# Fitting a minibinder to a bacterial repressor

The surface in question is mostly helical: a patch of leucines and alanines, bordered by arginines and a few acidic and polar residues. It belongs to a transcriptional repressor from Jiangellaceae, and an 89-residue minibinder covers it with its first, second and fourth helices.

Target sequence: MTETTSRLRSTRQSAAVLRLLDEVDGFHSAQEFHAMLRERGMSVGLATVYRIMQRLVDAGEVSVVHGRGQESLYRRCGRERHYHLVCRLCHRAVEVDDAALDAWAATLAREHDFVEVDPTLEVLGLCRRCVAKEER

Starting binder: DILLEMYRLLHRMRRHSGHGSRKFRRFRRRLRRLFFRVLDAFEKGNKERTKRAAKRFYRYAKRHHKHFKGHGVKKLIKLLKEFIEEYLN

In silico complex, binder last:
Amino acid sequence: MTETTSRLRSTRQSAAVLRLLDEVDGFHSAQEFHAMLRERGMSVGLATVYRIMQRLVDAGEVSVVHGRGQESLYRRCGRERHYHLVCRLCHRAVEVDDAALDAWAATLAREHDFVEVDPTLEVLGLCRRCVAKEER
Amino acid sequence: DILLEMYRLLHRMRRHSGHGSRKFRRFRRRLRRLFFRVLDAFEKGNKERTKRAAKRFYRYAKRHHKHFKGHGVKKLIKLLKEFIEEYLN
């Protein structure tokens, strides 16, 4: 196998994953993304899905959360409002739309002479249902 | 990977807090749609359709880039040219 052929396949696989991320909402495992790709007739391995998702996480374009089984769940980062409350165990996610958070970020930017500020916030915790289950 | 970096640039173009004009929002939205048409054709292995989609993306971005300096459009065009050279020629 040549380096050029491997690079073409890798880049084509990236295109497939990126297209899927644009179409799907919510948190999903790499296994779930892999299954969706297979349903669409795409030949992308599970390891490749993991690799691409990790690269996107490192670039700040995908959010990841981890459950108790250490399963990673991925979601494309939001467009304008990036504030979420997320349960670590059941993955229940609540989008928070709060002008006060926007104002706070804008105030900080002005105080420190920053421009082009793009605030994001993810608050990880346990929902009440999961806390009750843990206390047993 | 060229496509991952292009995706990153497109996503971050609108991350300016409160500074986008209506004209810039329409421009970014159309750029994004053109990019995803390139991705769709490329992932399916259709080289000719990918070439056509890439050329439409390039022409649109180049036609309008002077109106949106400082938003990474120039780098996006450079990456698109590299993609075309590497994978479509």

All structures and outcomes here are computed predictions, not measurements. Each trial makes one mutation in the working design, the best binder so far, and only improvements are carried forward.

## Trial 1: H to I at position 11

Problem: Any binding benefit from isoleucine at this first-helix position?

Solution: None; it is a large predicted liability. Binder H11 rests against target E61 and hydrogen-bonds to it. Isoleucine cannot make that bond, which may be why the binder can no longer be placed reliably.

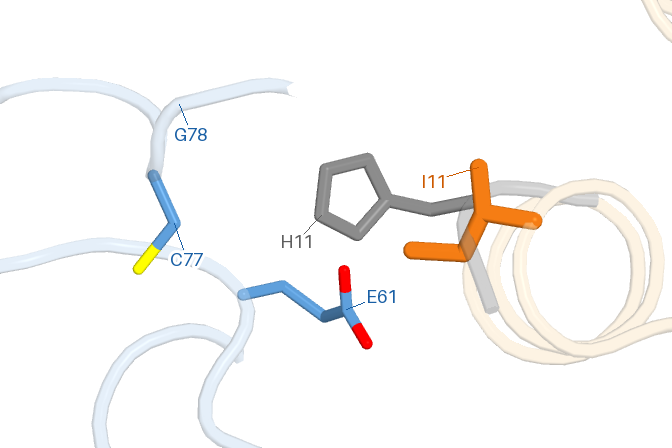
H to I at position 11, overlaid on the earlier pose near target E61, C77 and G78, with the old side chain gray, the new orange and target residues blue. Dashes in these pictures mark polar contacts in a single prediction; the text goes by what most predictions agree on, which may be fewer bonds.

## Trial 2: H to L at position 11

Problem: Does leucine here favor binding or disfavor it?

Solution: It strongly disfavors predicted binding, and the placement is again uncertain. Two differently shaped hydrophobic residues fail alike, suggesting that this spot beside target E61 prefers polarity.

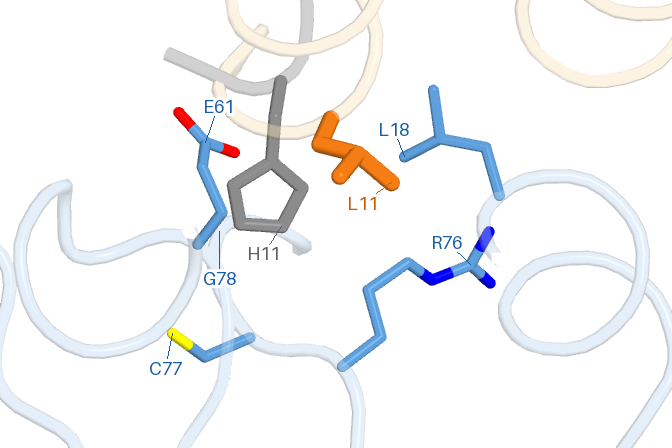
H to L at position 11, near target L18, E61 and R76.

## Trial 3: R to H at position 14

Problem: True or false: histidine here changes binding very little.

Solution: True, as modeled. Binder R14, on the first helix, only grazes target E80. Histidine leans on target R79 instead, with no evident advantage.

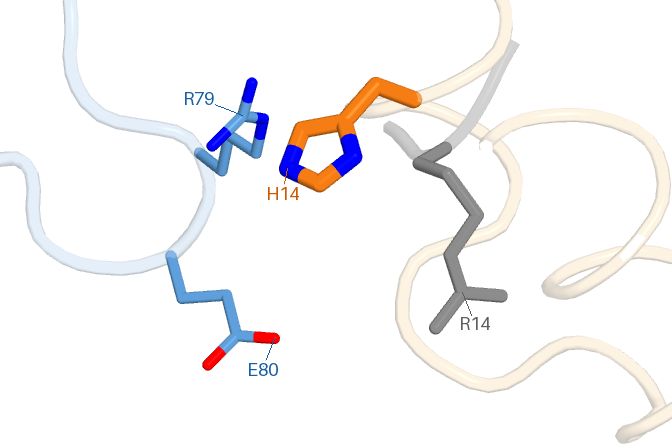
R to H at position 14, near target R79 and E80.

## Trial 4: Y to S at position 87

Problem: Does binding gain from serine at this fourth-helix position?

Solution: No, it is a predicted liability. Binder Y87 lies against target R7, L8 and T11 and hydrogen-bonds to T11. Serine is probably too short to reach them, and no dependable bound arrangement emerges.

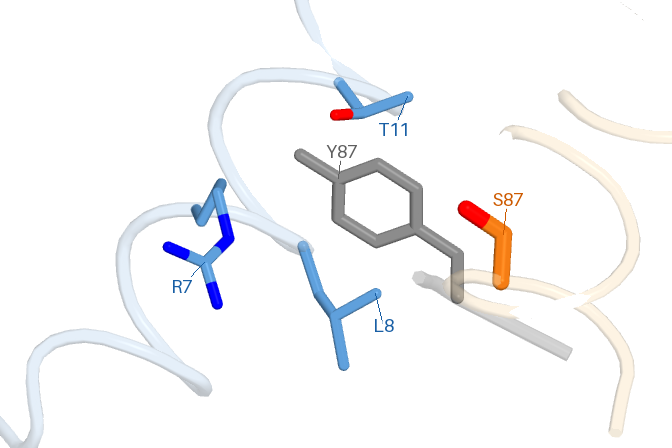
Y to S at position 87, near target R7, L8 and T11.

## Trial 5: D to Y at position 1

Problem: Does tyrosine at the binder's tip help or hinder?

Solution: It greatly hinders predicted binding. Binder D1 hydrogen-bonds to target S14, whereas the tyrosine variant has no clear docking position. The ring may be too bulky here.

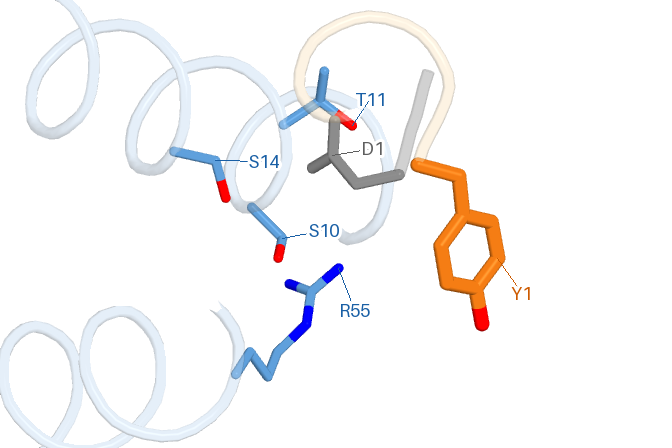
D to Y at position 1, near target S10, S14 and R55.

## Trial 6: E to I at position 43

Problem: True or false: isoleucine at this second-helix position makes little difference.

Solution: False; predicted binding improves greatly. Binder E43 touches target A16, R19 and M42, forming a salt bridge with R19. Isoleucine gives up the bridge, keeps those neighbors and adds target A15, probably a better match for this largely nonpolar patch.

The binder also shifts: its R12 gains a hydrogen bond to the backbone of target G60, and its R15 loses a salt bridge to target D118. This becomes the working design.

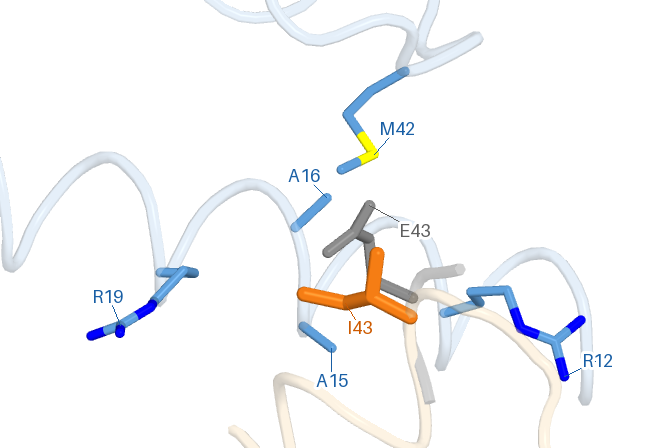
E to I at position 43, near target A15, A16, R19 and M42.

## Trial 7: R to G at position 14

Problem: Any benefit from removing this side chain?

Solution: No predicted benefit, and no harm. Neither arginine nor glycine holds a steady contact with the target. Binder R12 loses its bond to target G60, apparently without cost.

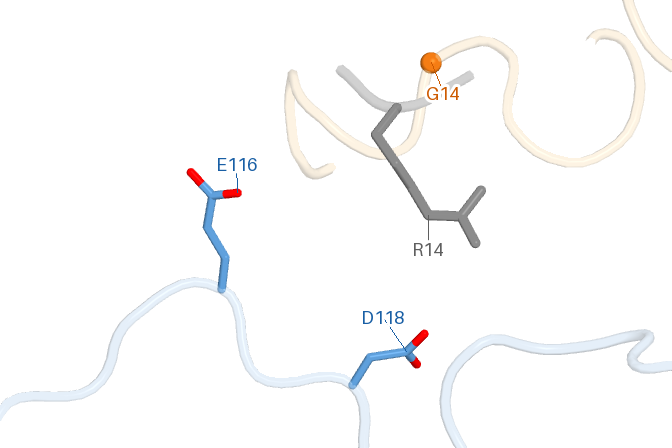
R to G at position 14, with target E116 and D118.

## Trial 8: L to I at position 4

Problem: Does isoleucine at this first-helix position favor binding or disfavor it?

Solution: It favors predicted binding. Binder L4 meets target S14, L18 and R55; isoleucine exchanges L18 for L56. The pose shifts, and binder R14 gains hydrogen bonds to target H82 and the R79 backbone, while binder R12 loses its links to target G60 and E61. Branching nearer the backbone may fit this surface better. The mutation is kept.

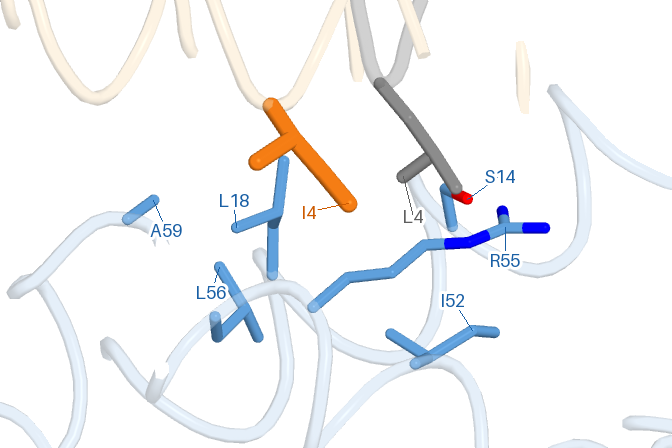
L to I at position 4, near target S14, L18, R55 and L56.

## Trial 9: I to R at position 4

Problem: True or false: arginine here leaves binding much as it is.

Solution: False; predicted binding deteriorates sharply, with no trustworthy pose. Binder I4 sits against target S14, R55 and L56. A long, positive side chain probably suits neither the leucine nor the like-charged arginine.

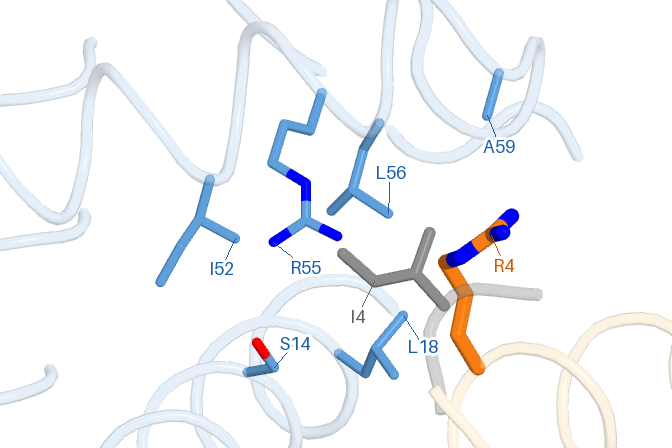
I to R at position 4, near target S14, R55 and L56.

## Trial 10: F to Q at position 35

Problem: Any binding benefit from glutamine at this second-helix position?

Solution: None; predicted binding is far worse, and the binder's placement becomes uncertain. Binder F35 only brushes target L18, so its target contacts do not explain the loss. The ring might support the binder's own fold.

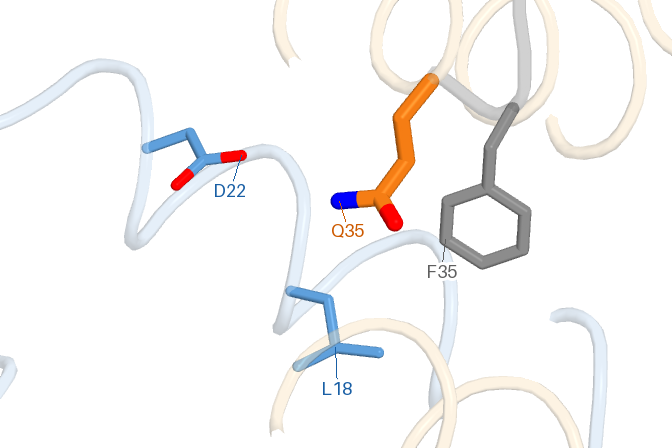
F to Q at position 35, near target L18 and D22.

## Trial 11: Y to Q at position 87

Problem: Does glutamine here help binding or hurt it?

Solution: Neither, the prediction suggests. Glutamine loses tyrosine's contact with target R7 but retains L8, T11 and the T11 hydrogen bond, while binder F83 also reaches T11. Given the serine result, reach and hydrogen bonding seem to matter more than a ring. Tyrosine stays.

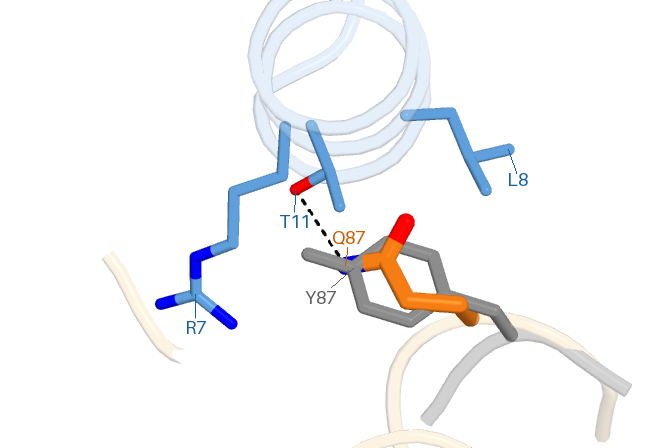
Y to Q at position 87, near target R7, L8 and T11.

## Trial 12: D to S at position 1

Problem: True or false: serine at the tip changes binding very little.

Solution: True, by prediction. Aspartate's hydrogen bond to target S14 gives way to glancing contacts with S14 and R55. The bond looks dispensable, which points to bulk as tyrosine's problem.

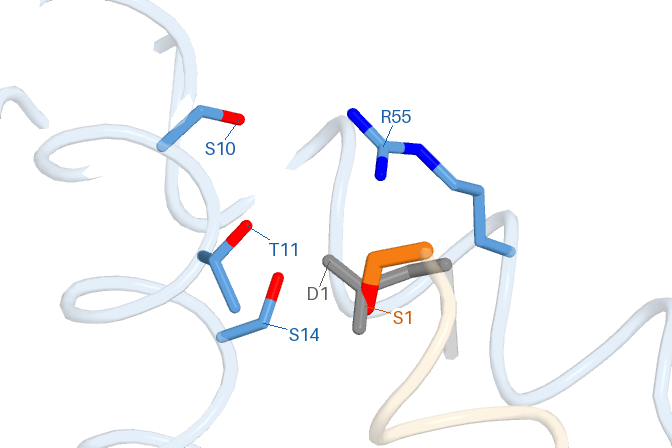
D to S at position 1, near target S14 and R55.

## Trial 13: I to V at position 4

Problem: Is anything gained by trimming isoleucine to valine?

Solution: No, it is a predicted liability. Valine still meets target R55 and L56 but loses S14, and a new salt bridge from binder D1 to target R55 does not compensate. One carbon fewer probably underfills the site.

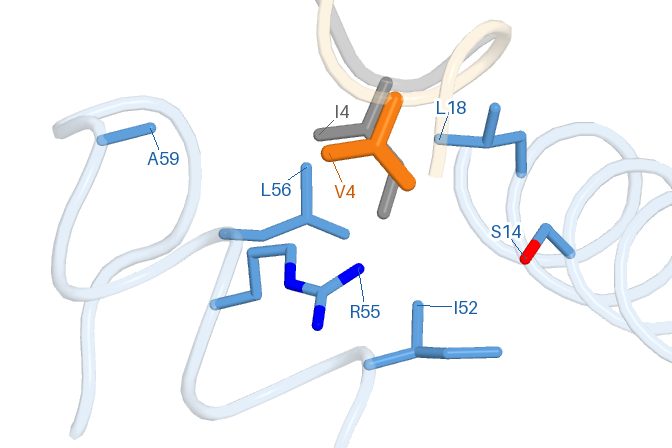
I to V at position 4, near target S14, R55 and L56.

## Trial 14: E to Q at position 86

Problem: Does neutralizing this fourth-helix residue favor binding or disfavor it?

Solution: Neither, as computed. Binder E86 forms a salt bridge with target R7, while glutamine makes no lasting contact. That charge pair seems to contribute little.

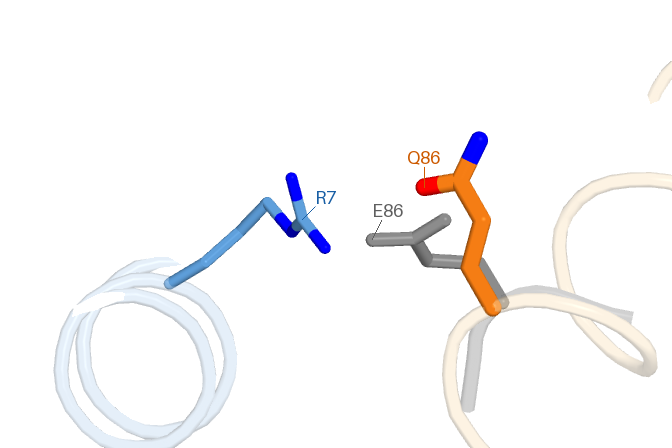
E to Q at position 86, near target R7.

## Trial 15: R to G at position 14

Problem: True or false: in the current working design, glycine here makes little difference.

Solution: True, the prediction says. Binder R14 now hydrogen-bonds to target H82 and the backbones of R79 and E80, and glycine loses all of this. New contacts from binder R8 to target A59 and binder H16 to target E116 may compensate, or the lost bonds may be worth little.

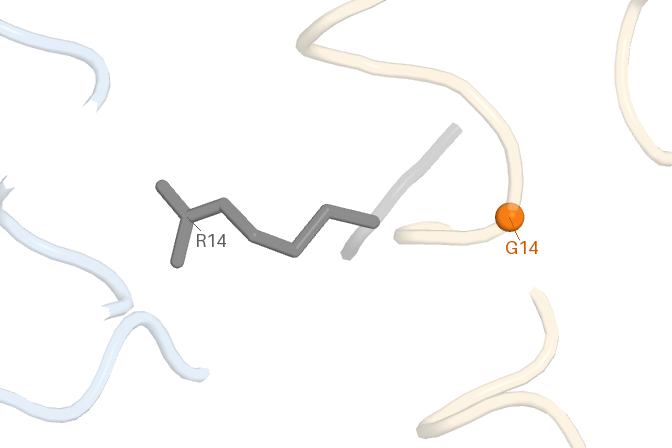
R to G at position 14, with the old binder overlaid on the new pose.

## Trial 16: I to F at position 43

Problem: Any binding benefit from phenylalanine here?

Solution: None; the predicted penalty is large. Phenylalanine retains isoleucine's contacts with target A16 and M42 but loses A15 and R19. Both residues are hydrophobic, so the ring's size or shape is the likely trouble.

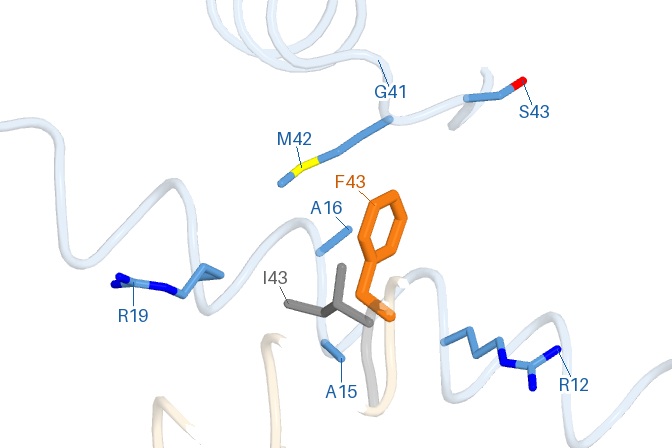
I to F at position 43, near target A15, A16, R19 and M42.

## Trial 17: E to P at position 86

Problem: Does proline here help or hinder?

Solution: It hinders predicted binding. The salt bridge to target R7 disappears, but glutamine loses that harmlessly. More likely, proline, which lacks a backbone hydrogen-bond donor, disturbs the helix carrying binder Y87.

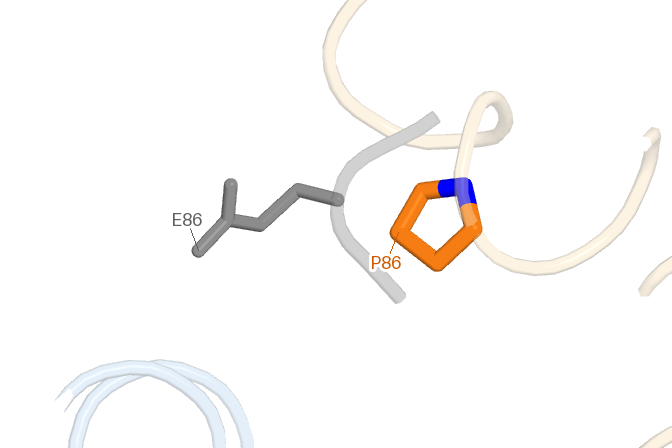
E to P at position 86, with the old binder overlaid on the new pose.

## Trial 18: R to I at position 8

Problem: True or false: isoleucine at this first-helix position changes binding very little.

Solution: False; predicted binding improves. Binder R8 lies against target A59 and E61, whereas isoleucine covers L56 and A59. Binder Y7 also reaches target L56, and binder I4 moves from L56 to I52. Better hydrophobic packing plausibly outweighs the loss of binder H11's hydrogen bond to target E61. The mutation is kept.

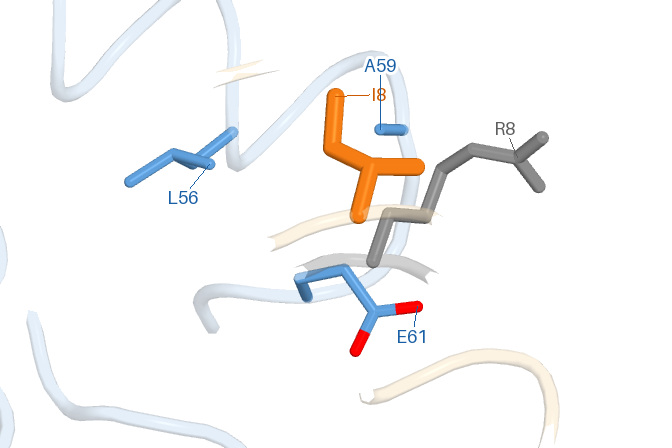
R to I at position 8, near target L56, A59 and E61.

## The resulting design

The best design combines E to I at position 43, L to I at position 4 and R to I at position 8. Its predicted binding is far better than the starting binder's, and its interface is modeled with confidence.

Final binder: DILIEMYILLHRMRRHSGHGSRKFRRFRRRLRRLFFRVLDAFIKGNKERTKRAAKRFYRYAKRHHKHFKGHGVKKLIKLLKEFIEEYLN

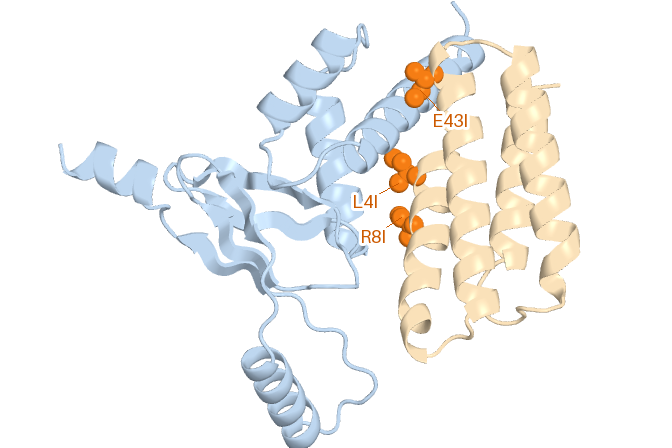
The final complex, with the target pale blue, the binder pale orange and the mutated side chains as orange spheres.

## What this target wants

The predictions favor medium-sized, branched hydrophobic side chains on two patches: binder positions 4 and 8 over target I52, R55, L56 and A59, and position 43 over target A15, A16, R19 and M42. Isoleucine is the best residue tried at each.

Elsewhere on the binder, they favor keeping histidine at 11, phenylalanine at 35, a small polar residue at 1, and a side chain at 87 long enough to hydrogen-bond to target T11. The polar contacts of binder R14 and E86 appear optional.

They argue against arginine or valine at 4, aromatic bulk at 1 or 43, aliphatic replacements at 11, glutamine at 35, proline at 86 and serine at 87.